# Designing a minibinder for a RiboL-PSP-HEPN domain

The target is a RiboL-PSP-HEPN domain-containing protein from Burkholderiales.

Target sequence: MSVQSLEGLQAALERDLSWRKKELSGLRISAMRSATERNYLFRAGLVLICAHWEGFLKKAVEKYVAHVFAQGLRLHDLAPVFVAQALFSDVRRASEAEFPGSETHVRLAKRIQQGLDVVCSRSEWVAKTEGNPGSTLVARLLGSVGIDAEIGLDAAGWSTTRVFIDEQVVADRHKVAHGDGFPVSKEQFLERSGRMLDLLDRLSSEIIRAAETKAYRLS

Starting binder sequence: SFIDLFDEIFPGLADDDPELFDRMRADALDFYDENRDDFDEDDDDFNPRLMGEFLMFYFDEYFR

Every structure and binding outcome here comes from prediction, and none has been measured.

## The binder's loops and their neighbors

What happens when the binder's loops take F to L at position 10, D to L at position 16 and D to E at position 43? The combination is predicted to be deleterious. Originally, F10 rests against the target's Y40 and A44, D16 hydrogen-bonds to that same Y40, and D43 forms a salt bridge with the target's K59. Leucine can supply neither an aromatic face nor a side-chain hydrogen bond, but the variant cannot be placed reliably, so the cause stays open.

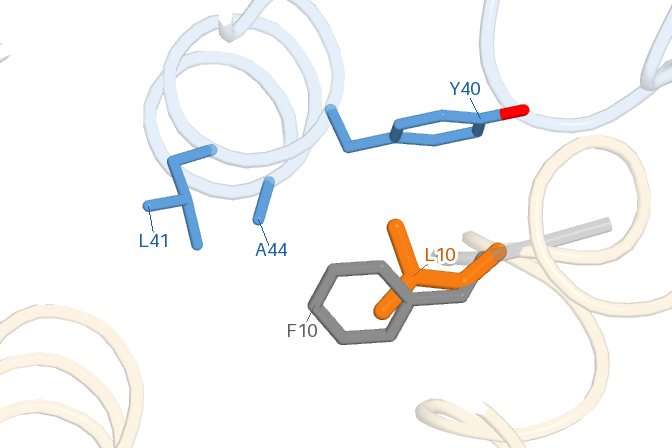
F to L at position 10, overlaid on the earlier pose near Y40, L41 and A44, with the old side chain gray, the new one orange and target residues blue. Each close-up shows one of several predicted models, with close polar atoms joined by dashes; the discussion ignores those that don't recur across predictions.

How does the binder fare with E to R at position 8, F to K at position 10 and Y to E at position 62? This step is predicted to diminish binding, and no dependable pose emerges. E8 pairs with the target's R173, so arginine could turn attraction into repulsion, while lysine brings charge to F10's hydrophobic contact. Y62 only grazes the target's R38.

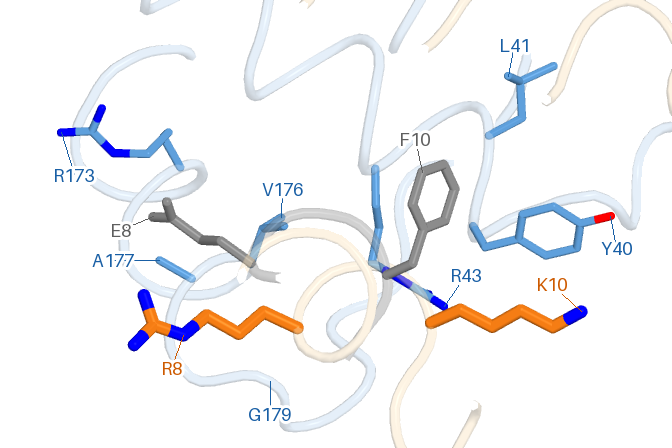
E to R at position 8 and F to K at position 10, near the target's Y40, L41, R173 and A177.

What about D to Q at position 44, M to I at position 51 and L to M at position 55? The result is a predicted loss, with the binder's placement uncertain. Glutamine lacks the charge behind D44's salt bridge to the target's K58. The other mutations reshape the third helix, where M51 meets the target's L48 and L55 lies loosely beside it. Their separate effects are unknown.

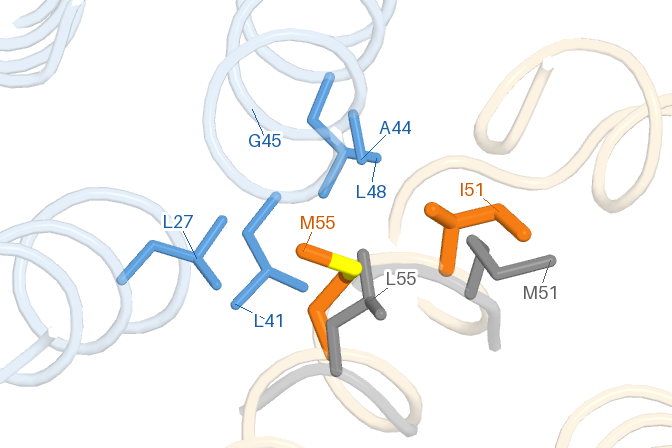
M to I at position 51 and L to M at position 55, near the target's L27, A44 and L48.

What does D to W at position 43 do alone? It is predicted to be deleterious, so the starting design remains the parent sequence. No clear pose is found once a bulky, neutral ring replaces the acid paired with the target's K59. Lost charge or added bulk could be responsible.

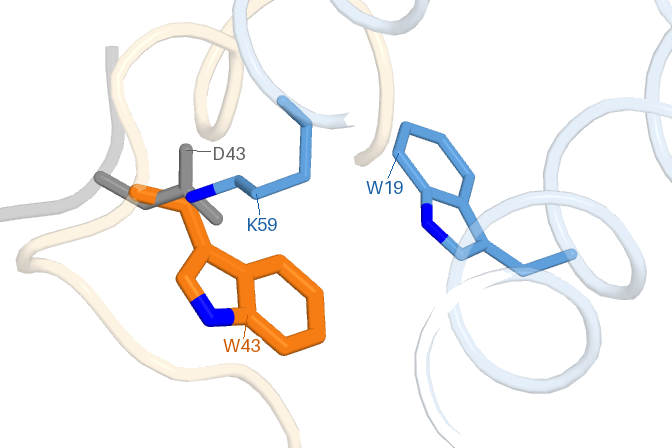
D to W at position 43, beside the target's W19 and K59.

## The third helix and nearby loop contacts

How does M to I at position 56, in the third helix, compare? It is predicted to boost binding, and this variant becomes the parent sequence. Methionine lies against the target's G26, whereas isoleucine also reaches E23 and L27. Glycine leaves a hollow on a helix surface, which a compact, branched side chain may fill well. The binder's R64 also gains a backbone hydrogen bond to the target's R38.

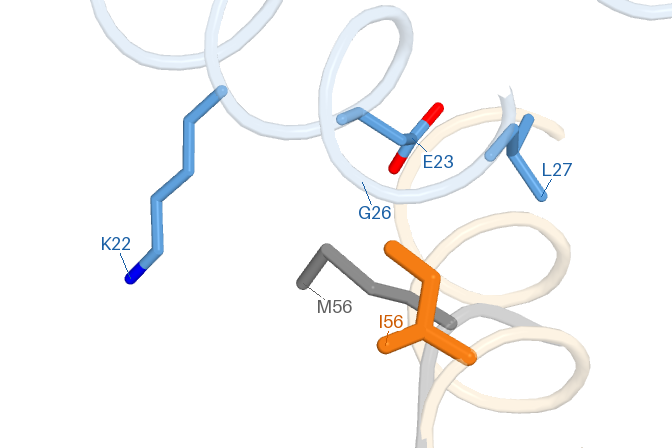
M to I at position 56, among the target's K22, E23, G26 and L27.

Further along that helix, what follows from F to W at position 59, Y to L at position 62 and F to N at position 63? Together they bring a large predicted gain, and all are carried forward. F59 contacts the target's S30, R33 and S34, while the larger W59 spreads across L27, S30, A31, L41 and F42, a mostly hydrophobic surface suited to a broad ring.

Position 62 trades a backbone hydrogen bond with the target's Y40 for packing against R38. Position 63 leaves the target's Y40 and L41, and its new amide hydrogen-bonds to the backbone of S30 while resting against R33. The binder's D60 gains a hydrogen bond to S30 too, although R64 loses its bond. The credit belongs to the mutations as a set.

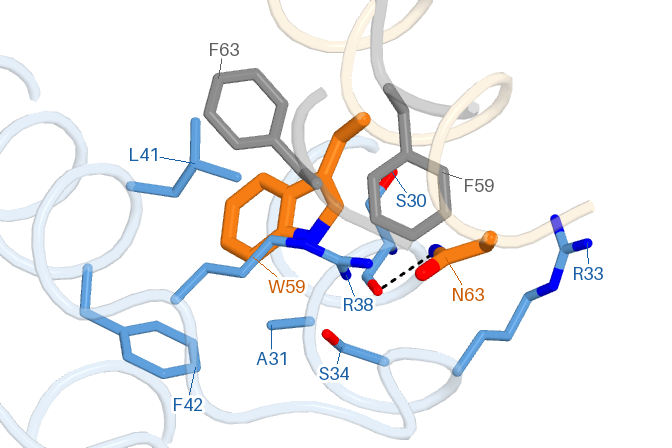
F to W at position 59 and F to N at position 63, near the target's S30, A31, R33, L41 and F42.

What is the effect of F to I at position 10 with Y to F at position 58? The pair is predicted to diminish binding sharply and leaves no trustworthy pose. The target's Y40 and A44 lose their aromatic partner, F10, and the binder's Y58, which leans on the target's L41, loses its hydroxyl. Either change could matter.

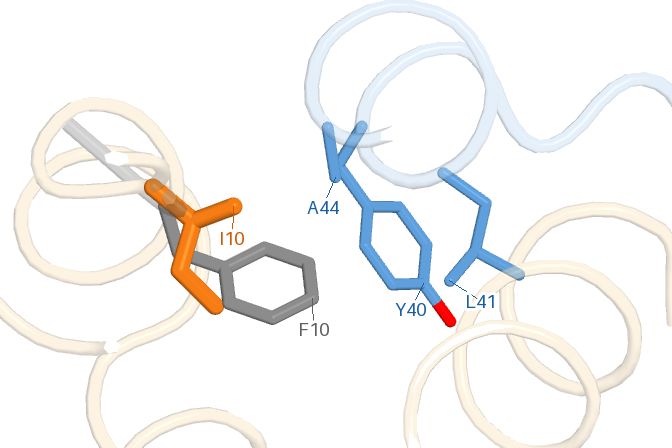
F to I at position 10, overlaid on the earlier pose beside the target's Y40, L41 and A44.

Does it matter if two acids grow longer, through D to E at position 45 and D to E at position 60? The step is predicted to be beneficial, and both join the parent sequence. E60 keeps the hydrogen bond to the target's S30, packs against it and adds a salt bridge to R33, plausibly through its extra reach. E45 keeps its packing on the target's W19 and its salt bridge to R20, still near the like-charged D16. The target's K59 switches partners from position 45 to the binder's D44, and the binder's W59 gains a hydrogen bond to the target's S34.

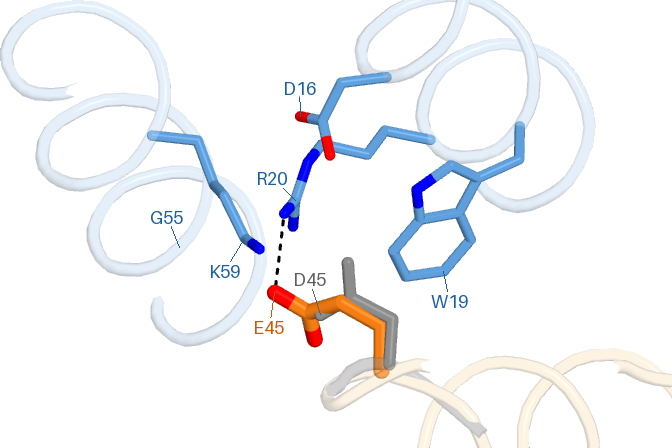
D to E at position 45, near the target's D16, W19, R20 and K59.

## The first helix and the charged contacts

What comes of I to F at position 9, E to A at position 45 and R to Q at position 49? A large predicted loss follows, with no settled pose. I9, in the first helix, touches the target's V47, where a ring may fit poorly. Alanine cannot keep E45's salt bridge to the target's R20, and glutamine replaces R49, which lies against the target's W19.

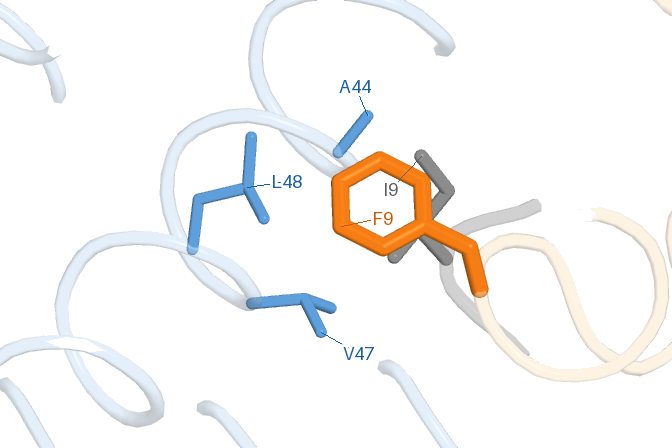
I to F at position 9, overlaid on the earlier pose near the target's A44, V47 and L48.

Now consider D to W at position 44, E to T at position 60 and L to Y at position 62: how do they compare? They are predicted to be strongly deleterious. The new arrangement is uncertain, but the mutations remove the acids that pair with the target's K59 and R33. Tyrosine also restores a ring where L62 meets the target's R38.

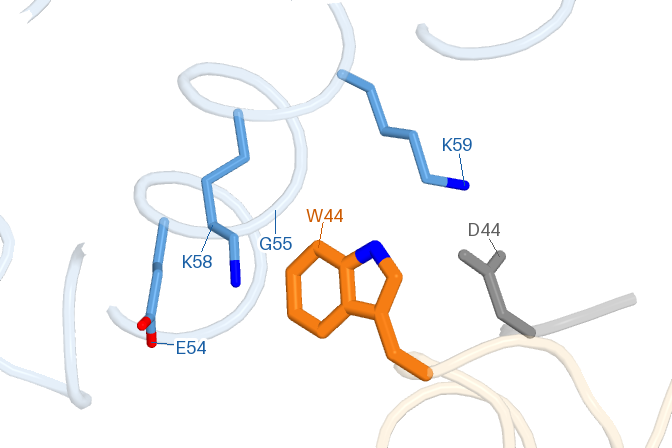
D to W at position 44, beside the target's E54, G55, K58 and K59.

What do F to W at position 10, E to L at position 60 and N to W at position 63 do? They are predicted to diminish binding greatly, and the binder finds no convincing placement. E60 and N63 hydrogen-bond around the target's S30, R33 and R38, a polar patch that probably suits greasy replacements poorly. Tryptophan may also crowd F10's site on the target's Y40, L41 and A44.

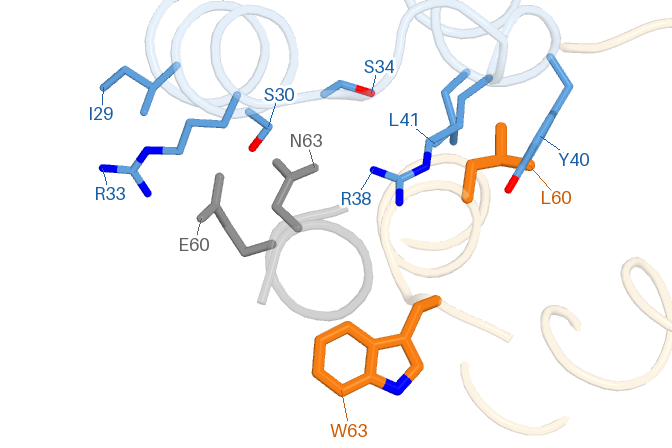
E to L at position 60 and N to W at position 63, overlaid on the earlier pose near the target's S30, R33, S34 and R38.

And E to H at position 8 with F to I at position 10? The outcome is a steep predicted loss, without a reliable pose. Histidine gives up E8's salt bridge to the target's R173, and isoleucine removes the ring beside the target's Y40. Every replacement of F10 accompanies a predicted loss, though always alongside other mutations.

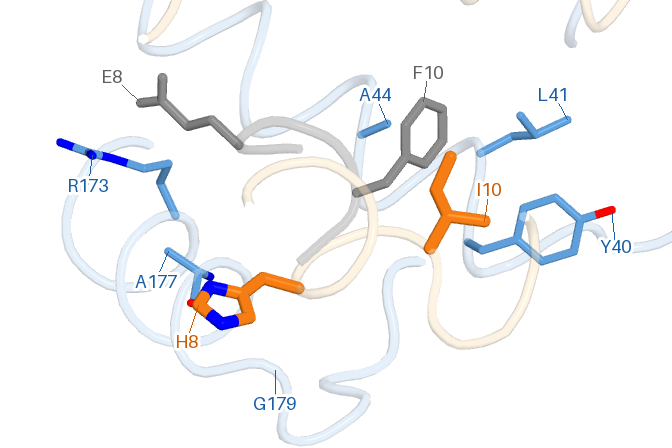
E to H at position 8 and F to I at position 10, near the target's Y40, A44, R173 and A177.

## The third helix and the flanking contacts

What happens with E to R at position 53? This reversal of charge is predicted to be highly deleterious. E53 merely brushes the target's K22, and R53 merely brushes E23. Elsewhere the binder's W59 loses packing on the target's S34, L62 loses its backbone hydrogen bond to the target's R38, and contacts shift around the binder's I9 and P11. The local contacts do not explain so large an effect.

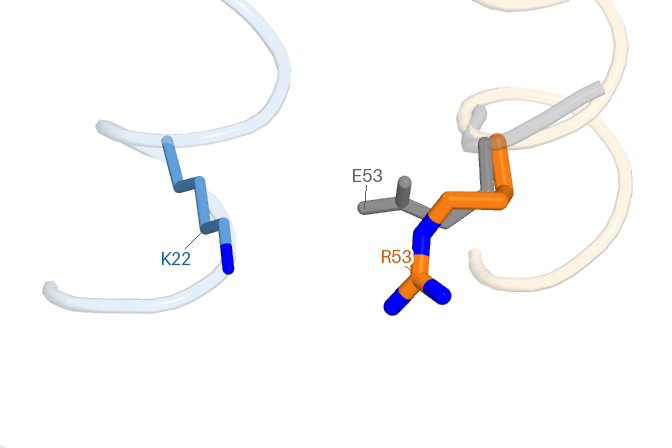
E to R at position 53, beside the target's K22.

How does the binder respond to E to D at position 45, W to S at position 59 and L to V at position 62? Binding is predicted to diminish substantially. D45 retains the target's W19 and R20, and V62 retains its contacts with R38. Serine keeps the hydrogen bond to the target's S34 but loses all of tryptophan's packing, including L27, L41 and F42. That vacancy is the likeliest cause, although it is not tested alone.

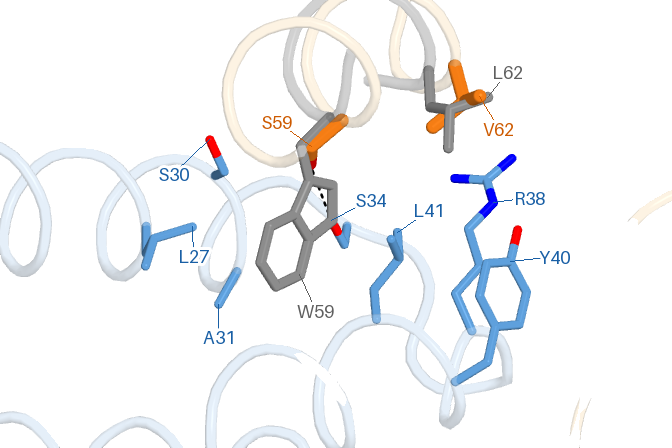
W to S at position 59 and L to V at position 62, near the target's L27, S34, R38 and L41.

What about E to I at position 45 with E to Y at position 53? The prediction is a large loss, with the pose unresolved. Both mutations remove negative charge, and isoleucine cannot form E45's salt bridge to the target's R20.

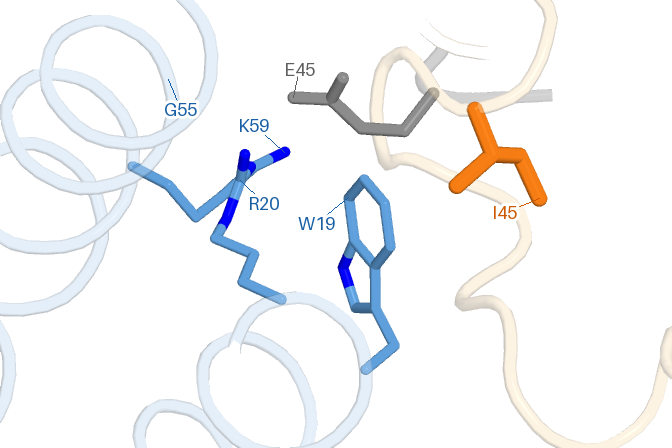
E to I at position 45, near the target's W19, R20 and K59.

What does I to R at position 9 do? It is predicted to be severely deleterious, and no credible pose remains. I9 sits against the target's V47, on a hydrophobic surface where a long, charged side chain would probably be costly to bury.

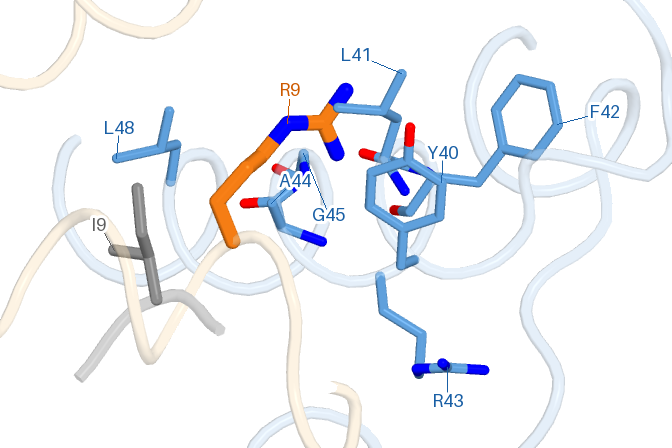
I to R at position 9, overlaid on the earlier pose near the target's R43, A44 and L48.

How much does L to I at position 55 change? It yields a predicted gain and enters the parent sequence. L55 packs against the target's L48, yet I55 only skims L27 and L48. Meanwhile the binder's I9 moves from the target's V47 onto A44 and L48. The benefit may therefore be indirect, with the altered branching letting the first helix settle differently.

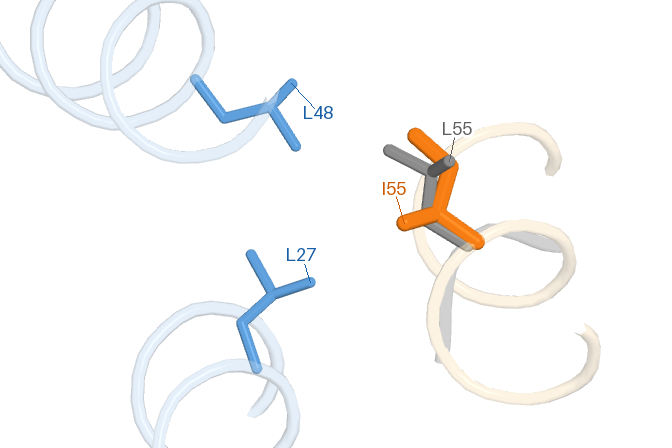
L to I at position 55, beside the target's L27 and L48.

What is the effect of E to T at position 45? It is predicted to diminish binding greatly, leaving no secure pose. Threonine is short and neutral, so it cannot replace the salt bridge to the target's R20. Together with the alanine and isoleucine variants, this suggests that an acid is needed here despite the target's nearby D16.

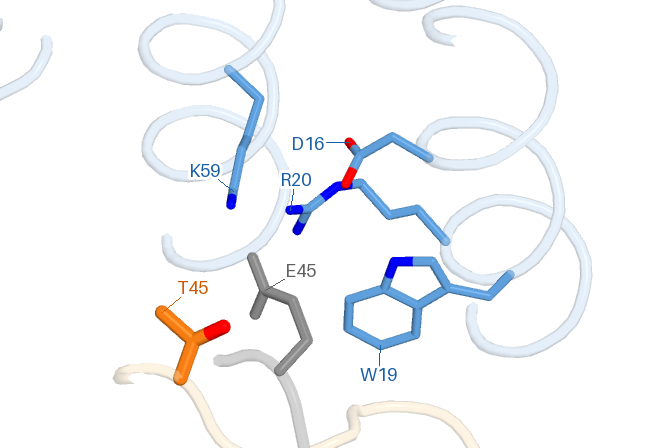
E to T at position 45, overlaid on the earlier pose near the target's D16, W19, R20 and K59.

## The whole interface

The best design carries E45, I55, I56, W59, E60, L62 and N63. It shows a large predicted gain over the start and has a confidently modelled interface.

Final binder sequence: SFIDLFDEIFPGLADDDPELFDRMRADALDFYDENRDDFDEDDDEFNPRLMGEFIIFYWEELNR

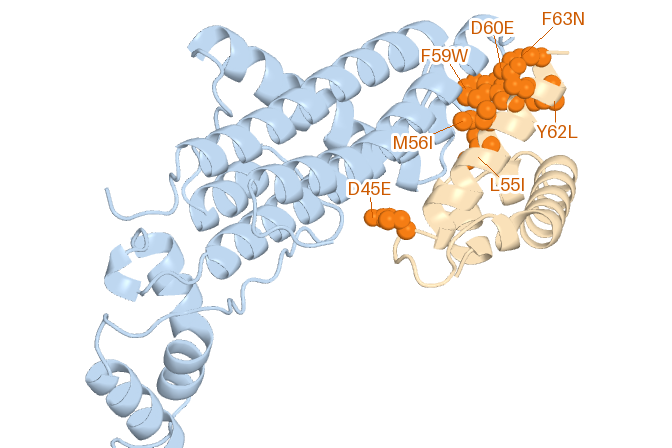
The final complex, with the target pale blue, the binder pale orange and the side chains that differ from the start as orange spheres.

The predictions favor a hydrophobic center. On the binder, that means a broad ring at position 59 over the target's L27, L41 and F42, isoleucine at 56 over G26, and isoleucine at 55. The binder's I9 and F10 cover the target's Y40, L41, A44 and L48, supported by L13, L20, M24 and Y58 of the binder.

Around that center, they favor acids at binder positions 44, 45 and 60, facing the target's K59, R20 and R33. The binder's N63 supplies hydrogen bonds to the target's S30 and R38, with L62 alongside.

Single mutations argue against arginine at binder positions 9 and 53, tryptophan at 43 and loss of the acid at 45. Combined mutations warn, less directly, against replacing F10, shrinking W59 or making positions 60 and 63 hydrophobic.